Minibinder design against a Vibrio LysR substrate-binding domain

A tryptophan on a loop is the most distinctive residue of this site on a LysR substrate-binding domain protein from Vibrio. The site also takes in a β-strand edge and a helix bearing aromatic side chains. Every structure and effect on binding described here is a model's prediction, plausible perhaps, but never measured.

Target: MITTLPGQIPELSLDLFISRELEQLNSLSFKASPLFEHKAQFYAAPSYLEKHGTPKTIEELSQHNVLIWGEKPVREIKTNRGKRVSLSGNFATTNPEALFHGAKRGMGILLSNNVMIKEDLKSGALVPILPEVTADEATVYAYYPKLDYQHTRTQLFLDYLKTRLEEEKRA

Starting binder: MFALRVARRLLKIFADPDPLDVDIYRDDDDNYIRLIIEDPDGQEYIFRFRYDDDDDDFFLEIRFRRRR

Predicted structure:
């Protein structure tokens, strides 16, 4: 590829990828750099809780309407208690804005990380419930070839990404 | 969908620059979102999010575009 057409970029090899912990990744060829931990908690609008009560246990969620992010109105999750729990409700969507809007209107219980609803938590439009329960816990890593790490754009990108993740936490 | 939420969080880190190109497509049984994003220094990145609804899993693949 000594000569290329103006404006064309040849397909390049993958410089890095980001995923949760991969159990079977060959560590001889790749480095892994932790980026952040993801976890989800349960929230609801005060108006929902006034009308339907506040669940005090994971098991009580079966008596409530859970708004499901996805195509199916049923979702299995794993909690920090080690049990798999089935969530269900009358509403499922792949549009996160519709999900958050429905939750704030008191339609049902939301499972989300706090970053996506930060302003709603500050305003009180959504409040946490089941404070001892977390779900979908995972560490997210950046993976990249060992040989490309030293003085490459990969390190600059990772430094930038980590800086932005820290800013997101403080904001 | 956990995978899509994580992907959107990662993309929000570049929220100030608009994507140069956005494409959503299906290849085999996987779903993809491809974005071209420019950082403040003018470096272009090709992001490809691959996610699997059944396994609630994802990969964000990143390539650095060569400068012209």
């Amino acid at each position: 590829m000594i000569t290329t057409l103006p404006g064309q970029i040849p397909e390049l090899s993958l410089d890095l990828f980001i995923s949760r912990e991969l159990e079977q990744l060959n560590s001889l060829s790749f480095k892994a750099s932790p980026l952040f931990e993801h976890k989800a908690q349960f929230y609801a609008a005060p108006s929902y809780l006034e009308k339907h009560g506040t669940p005090k246990t994971i098991e009580e969620l079966s008596q409530h309407n859970v708004l499901i992010w996805g195509e199916k109105p049923v979702r299995e999750i794993k909690t920090n208690r080690g049990k798999r729990v089935s969530l269900s409700g009358n509403f499922a969507t792949t549009n996160p804005e519709a999900l958050f809007h429905g939750a704030k209107r008191g339609m049902g219980i939301l499972l989300s990380n706090n970053v996506m609803i930060k302003e709603d938590l500050k305003s009180g439009a959504l409040v946490p419930i089941l404070p001892e329960v977390t779900a979908d816990e995972a560490t997210v890593y950046a993976y990249y070839p060992k040989l490309d790490y030293q003085h490459t754009r990969t390190q600059l990108f990772l430094d930038y990404l980590k800086t932005r993740l820290e800013e997101e936490k403080r904001a | 969908m956990f995978a899509l939420r994580v992907a959107r969080r990662l993309l929000k880190i570049f929220a100030d620059p608009d994507p140069l190109d956005v494409d959503i497509y299906r290849d085999d049984d996987d779903n993809y979102i491809r974005l071209i994003i420019e950082d403040p220094d003018g470096q272009e990145y090709i992001f490809r999010f691959r996610y699997d609804d059944d396994d609630d899993d994802f990969f964000l693949e990143i390539r650095f575009r060569r400068r012209r």

The 68-residue binder has one helix and four strands. Its helix runs from target W69 to target R164, and its fourth strand pairs with the target strand around L16 and I18. Below, residues belong to the binder unless marked as the target's.

Mutant 1. R5->L, L60->P and R65->N alter the starting design. R5 lies against target W69 and M116 and pairs with target D136, L60 packs and shares backbone hydrogen bonds with target I18, and R65 has no regular partner. The combination is predicted to destabilize the complex. No reliable pose emerges. Proline lacks the amide hydrogen used in strand pairing, making it a plausible cause.

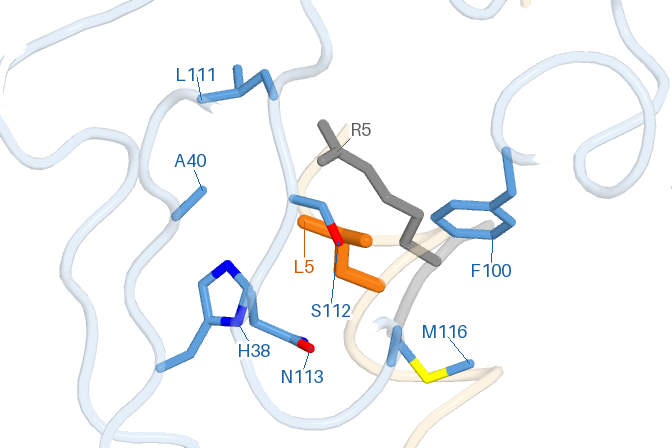
R5->L near target L111, S112 and M116, with the old side chain gray, the new one orange and target residues blue. Each close-up shows one of several predicted models, with close polar atoms joined by dashes; the text follows the consensus of the predictions, so the two can differ.

Mutant 2. L60->Q puts a polar side chain beside target I18, while R65->L changes a position without stable contacts. This mutant is expected to be a weaker binder. Its placement is uncertain. Glutamine can still pair through its backbone, so the loss may lie in hydrophobic packing, though the mutations are not separated.

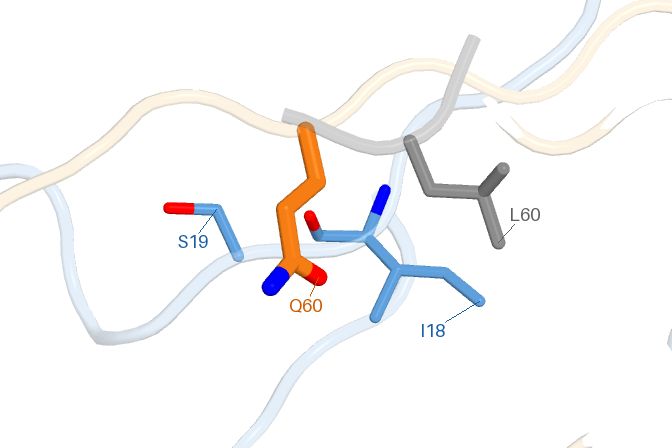
L60->Q with target I18 and S19.

Mutant 3. F2->Y changes a helix residue touching target R20, H38 and D136. P17->M changes a loop residue with no lasting contact, and I62->V shortens a strand residue on target L16 and F157. Together they are predicted to boost binding. Y2 keeps only target H38, V62 retains its strand pairing, and M17 reaches target F157 and Y160, while D16 meets target R164. The added coverage of the target helix may outweigh losses such as F14's contact with target Y160. All three mutations are carried forward.

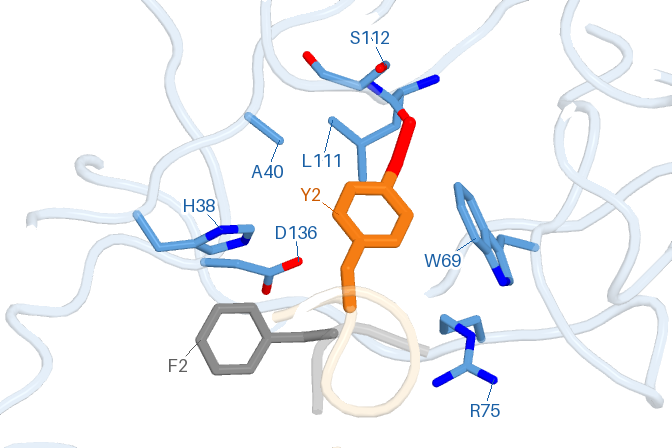
F2->Y with target H38, W69 and D136.

Mutant 4. R9->L removes the charge that pairs with target E168 beside target F36. F47->T replaces a ring on target F157, and L60->P alters the partner of target I18. Affinity is expected to be greatly reduced. The model cannot place the binder with confidence, and a lost salt bridge, lost aromatic packing or broken strand pairing could each be responsible.

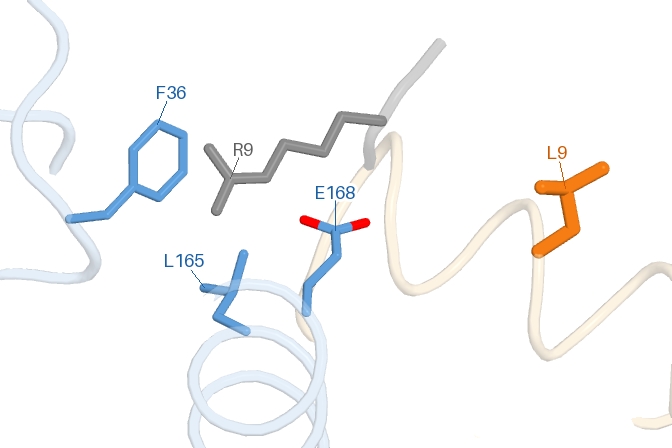
R9->L, overlaid on the earlier pose, with target F36, L165 and E168.

Mutant 5. L10->Q changes a helix residue that grazes target I18, F36 and L161, and E61->I changes a strand residue resting on target L14. The pair is far inferior by the score. No dependable pose is found. Despite its light contacts, L10 faces hydrophobic surroundings, where glutamine may be costly to bury.

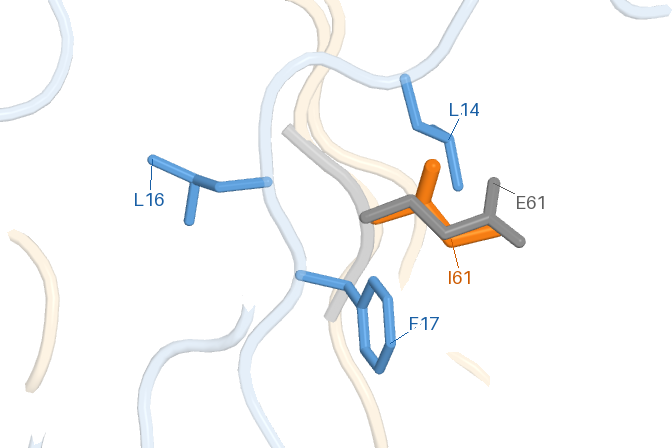
E61->I, overlaid on the earlier pose, with target L14, L16 and F17.

Mutant 6. F14->V shrinks a helix side chain that sits on target F157 and L161, and R63->M removes a charge beside target S13 and L14. These mutations are predicted to destabilize the complex severely. The binding arrangement is unresolved. Valine probably cannot fill the ring's space, although R63 may matter too.

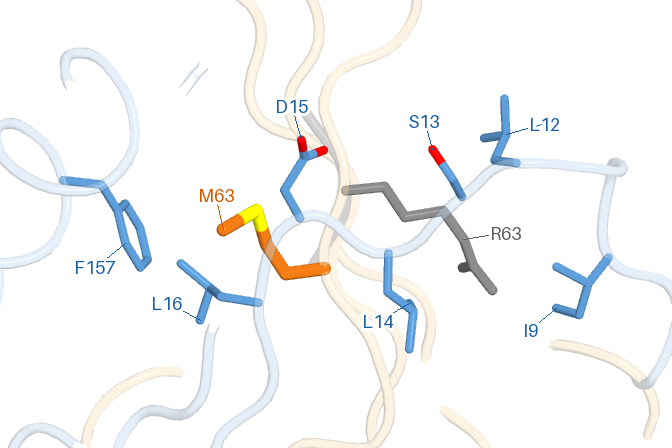
R63->M, overlaid on the earlier pose, with target S13, L14 and D15.

Mutant 7. D29->E changes a loop residue without target contacts. F58->V and F59->I replace strand rings, the first on target I18, S19 and V140, the second on target F17 and S19. The result is expected to be a stronger binder. The pose shifts: V58 only brushes the target, I59 adds target L5, and R8 gains target M116 and a salt bridge to target E97. Branched residues like these suit β-strands, and their smaller size may let the binder settle differently. All three join the best design so far.

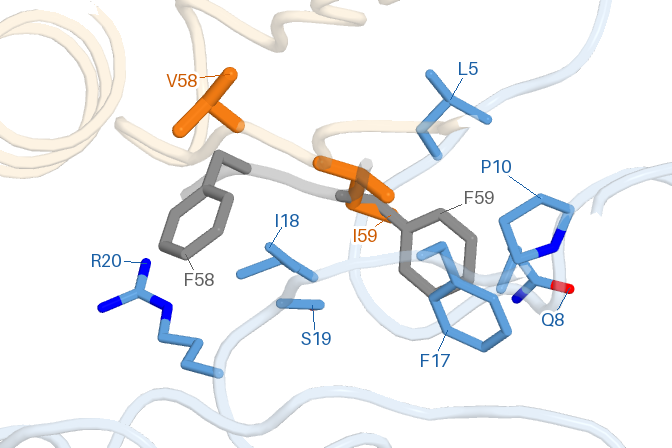
F59->I and F58->V with target L5, F17, I18 and S19.

Mutant 8. R9->Q neutralizes the partner of target E168, and Y45->H changes a ring on target F157. F64->M replaces a strand residue nestled among target D15, L16, R153, T154 and F157. Binding is predicted to diminish sharply. With no trustworthy pose, the cause is open, but weakening two contacts to target F157 along with a salt bridge is a likely explanation.

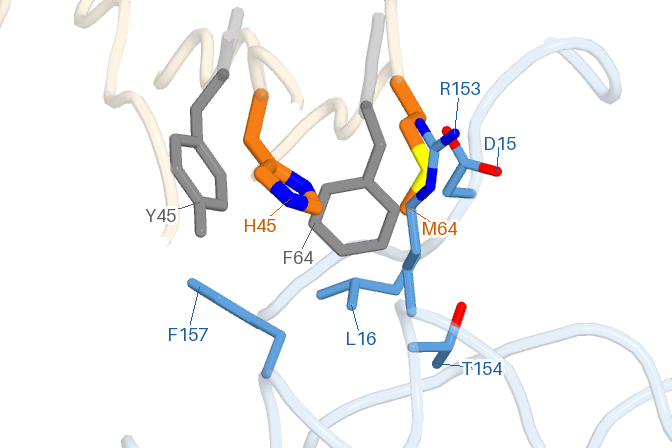
F64->M and Y45->H, overlaid on the earlier pose, with target L16, R153 and F157.

Mutant 9. R50->A and D52->Y change third-strand residues that touch target L5 and skim target P6, respectively. F64->I changes the ring between target L16 and F157. By the score, this mutant is much inferior. It has no well-defined pose. Isoleucine, like methionine, is hydrophobic, so this pocket may call for a broad, flat side chain, though neither is tested alone.

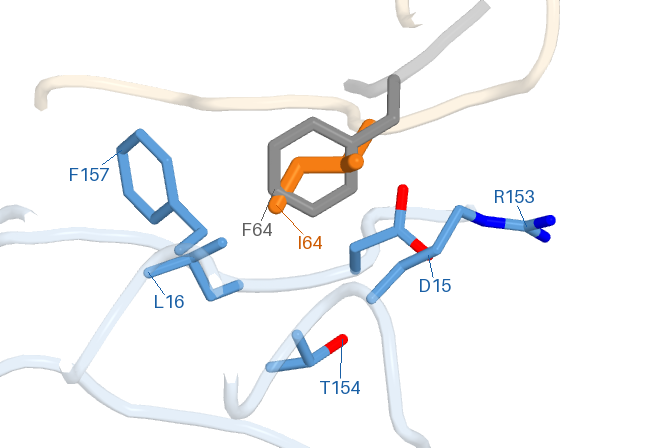
F64->I with target D15, L16, R153, T154 and F157.

Mutant 10. R8->A removes a side chain touching target P96, M116 and E97. M17->V shortens the loop residue on target Y160, and I59->F restores a ring beside target L5, F17 and S19. The set is expected to reduce affinity. A8 and V17 lose their contacts, and in a shifted pose F59 hydrogen bonds to the backbone of target I18 and packs on target I18, S19, R20 and V140. Those gains apparently fail to repay the losses along the binder's helix and loop.

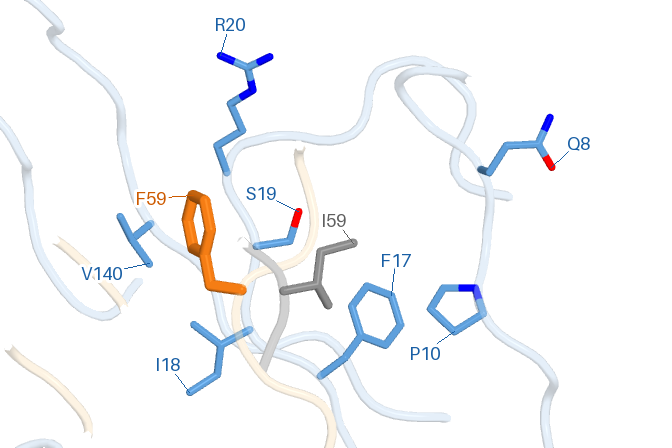
I59->F with target I18, S19, R20 and V140.

Mutant 11. R8->Q removes the charge facing target E97, L60->G removes the side chain on target I18, and R63->Q changes the residue on target L14. A much weaker binder is expected. The model finds no convincing pose. Glycine offers no packing and tends to loosen strands, which may compound the loss of the arginines.

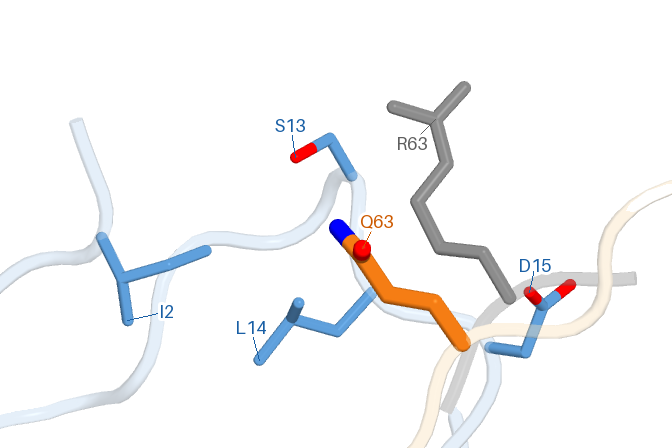
R63->Q with target S13, L14 and D15.

Mutant 12. R5->Y changes a residue now lying among target H38, L111, S112 and M116. F47->Y adds a hydroxyl beside target F157, and D52->E lengthens a residue hardly touching target P6. The complex is predicted to be strongly destabilized. No pose is reliable. A rigid ring may crowd position 5, or the hydroxyl at 47 may be buried without a partner.

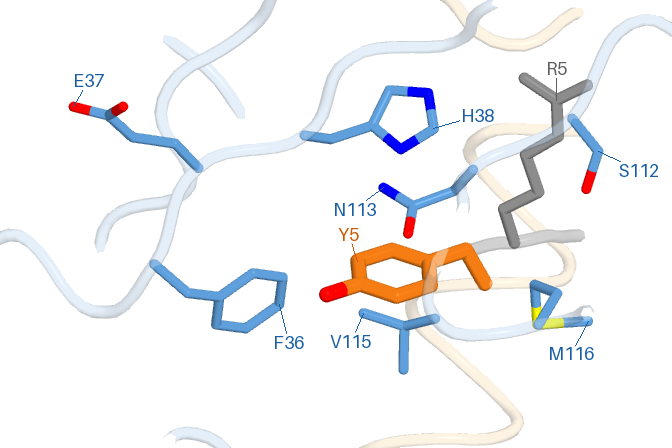
R5->Y with target H38, S112 and M116.

Mutant 13. M1->I changes the terminal residue on target W69, R75 and L111. V62->Y enlarges the strand residue on target L16, and R63->L changes its neighbor on target L14. The three are predicted to diminish binding greatly. The binder's position is left uncertain. Tyrosine may be too bulky for a spot that accommodates valine and isoleucine.

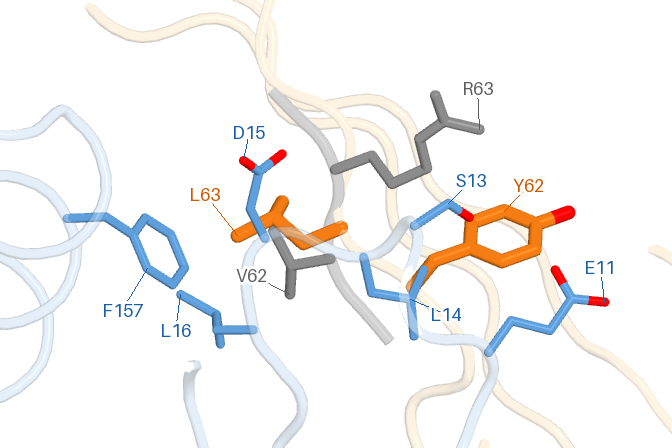
V62->Y and R63->L, overlaid on the earlier pose, with target L14, L16 and F157.

Mutant 14. Y45->P replaces a third-strand ring on target F157, and L60->V shortens the residue on target I18. This pair is expected to reduce affinity substantially. No credible pose results. Proline could disrupt the binder's own sheet, so the outcome says little about valine at 60.

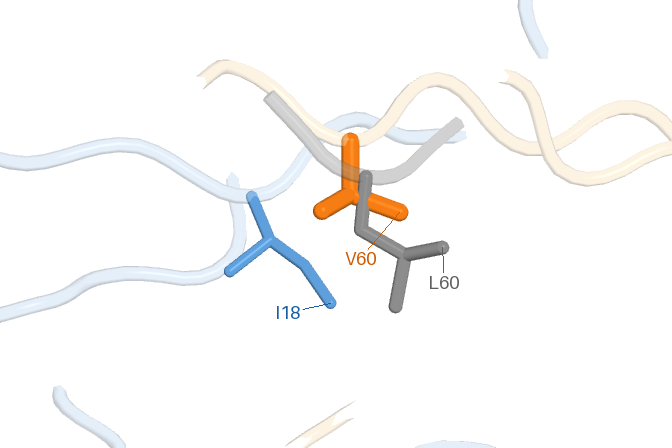
L60->V with target I18.

Mutant 15. L4->Y changes the helix residue against target W69, and R26->V changes a first-strand residue with no consistent contact. The mutant is predicted to stabilize the complex. Y4 keeps target W69 and adds target P96, both good partners for an aromatic ring. V26 still makes no contact, but could help by firming the sheet. Both mutations are kept.

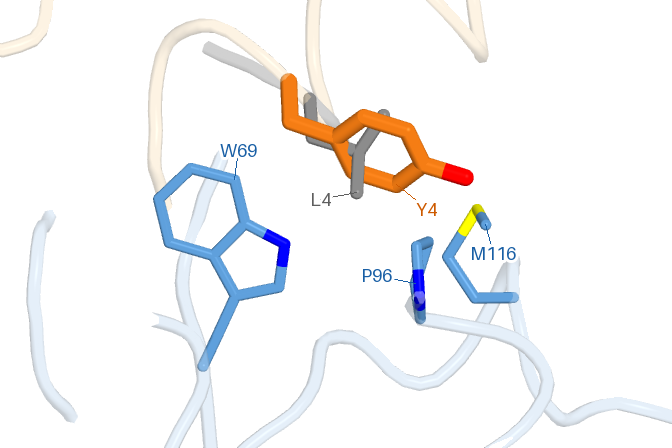
L4->Y with target W69, P96 and M116.

Mutant 16. D16->G removes a helix side chain where the binder hydrogen bonds to target Y160 and forms a salt bridge with target R164. I37->G changes a second-strand residue without stable target contacts. The outcome is far inferior by the score. A clear pose is lacking. Losing the polar contacts may hurt, but two glycines could also undermine the fold.

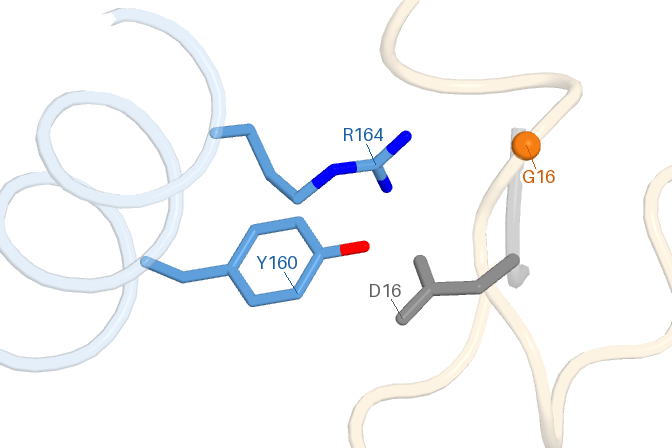
D16->G with target Y160 and R164.

Mutant 17. R5->A trims the side chain touching target H38 and S112, and Q43->I changes a third-strand residue with no regular partner. These mutations are expected to enhance affinity. A5 packs on target M116, as M1 and Y4 now do, while Y2 reaches target V140 and I43 lies against target R153. L10 loses target F36, and F14 loses target Y160. A small residue at 5 may let the helix sit closer, and isoleucine can cover the hydrocarbon stem of the target arginine. Both are carried forward.

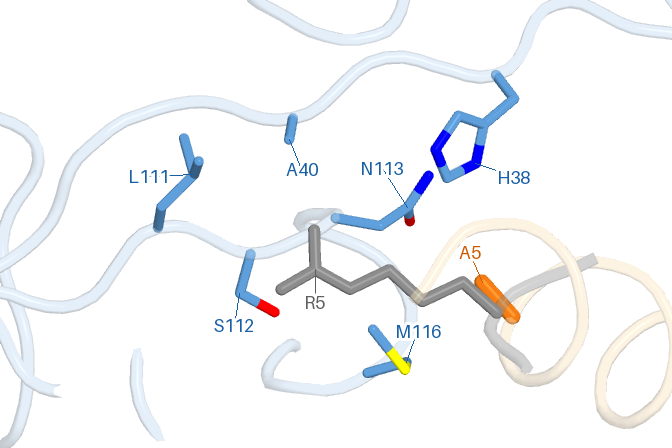
R5->A with target H38, S112 and M116.

Mutant 18. R9->H replaces a residue that packs on target F36, bonds to the backbone of target E37 and pairs with target E168. L60->I and V62->E change the strand residues on target I18 and on target L16 and F157. This mutant is expected to be a far weaker binder. Its pose is undetermined. Histidine lacks arginine's reach and dependable charge, and glutamate would put a charge in a hydrophobic patch.

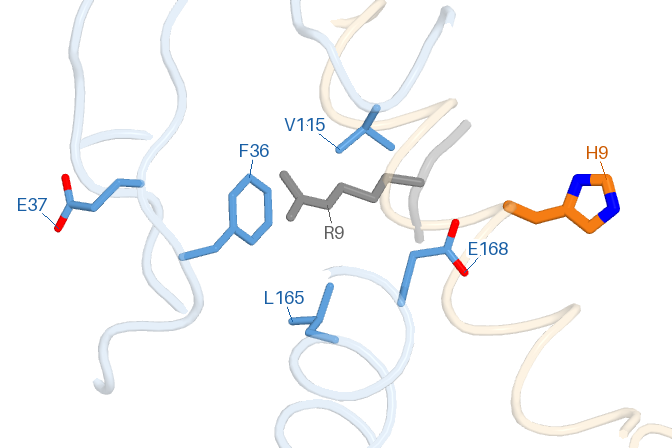
R9->H with target F36, E37 and E168.

Mutant 19. R8->M changes a residue on target M116, F14->A removes a ring from target F157, and V62->F enlarges the residue on target L16 and F157. Binding is predicted to diminish markedly. M8 and A14 make no lasting contacts. F62 keeps the strand pairing and adds packing on target D15, but Y45 loses target F157. A ring at 62 apparently cannot replace the one at 14, and may crowd its neighbors.

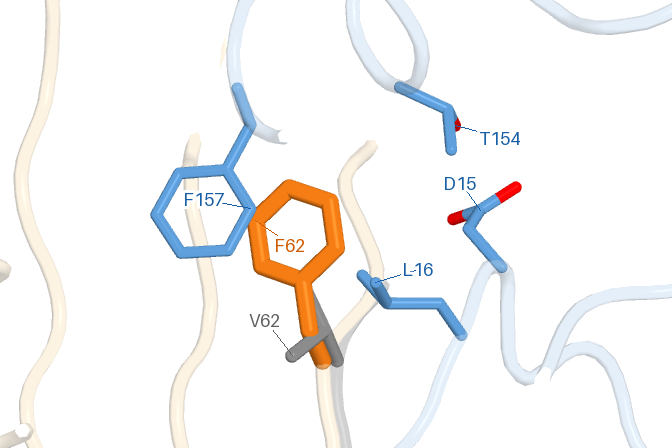
V62->F with target D15, L16 and F157.

The best design overall is mutant 17, which is far superior to the start by the score and has a confidently modelled interface. It carries F2->Y, L4->Y, R5->A, P17->M, R26->V, D29->E, Q43->I, F58->V, F59->I and I62->V.

Final binder: MYAYAVARRLLKIFADMDPLDVDIYVDDEDNYIRLIIEDPDGIEYIFRFRYDDDDDDVILEVRFRRRR

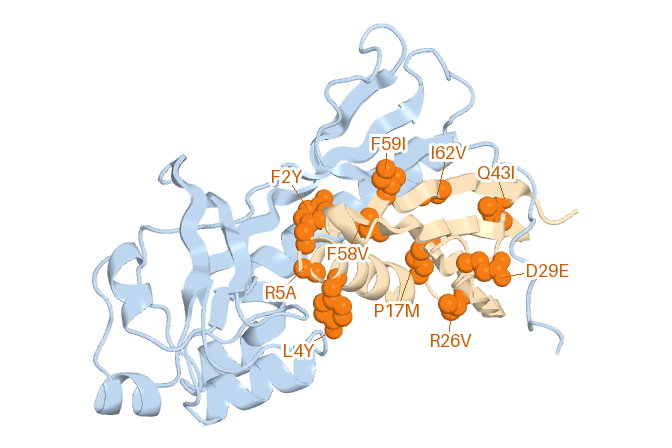
The whole final complex, with the target pale blue, the binder pale orange and side chains that differ from the start as orange spheres.

Because mutations always come in groups, preferences at single positions remain inferences. The predictions favor a strand that pairs with target D15, L16 and I18, with leucine at 60 and compact hydrophobic residues at 59 and 62. They also favor aromatic F14, Y45, F47 and F64 gathered around target F157, with I13 and M17 on target Y160 and I43 on target R153.

At the start of the binder's helix, the favored pattern is tyrosine at 4 against target W69 and P96, and alanine at 5 beside target M116. Complementary charges border these patches: R9 meets target E168, D16 meets target R164, D39 meets target R153 and D57 meets target R20. Arginines at 8 and 63 also seem worth keeping, since every mutant replacing either is predicted to be weaker.

The predictions disfavor proline or glycine in the strands, polar residues at 10, 60 or 62, rings at 5 or 62, and the loss of the aromatic side chains around target F157.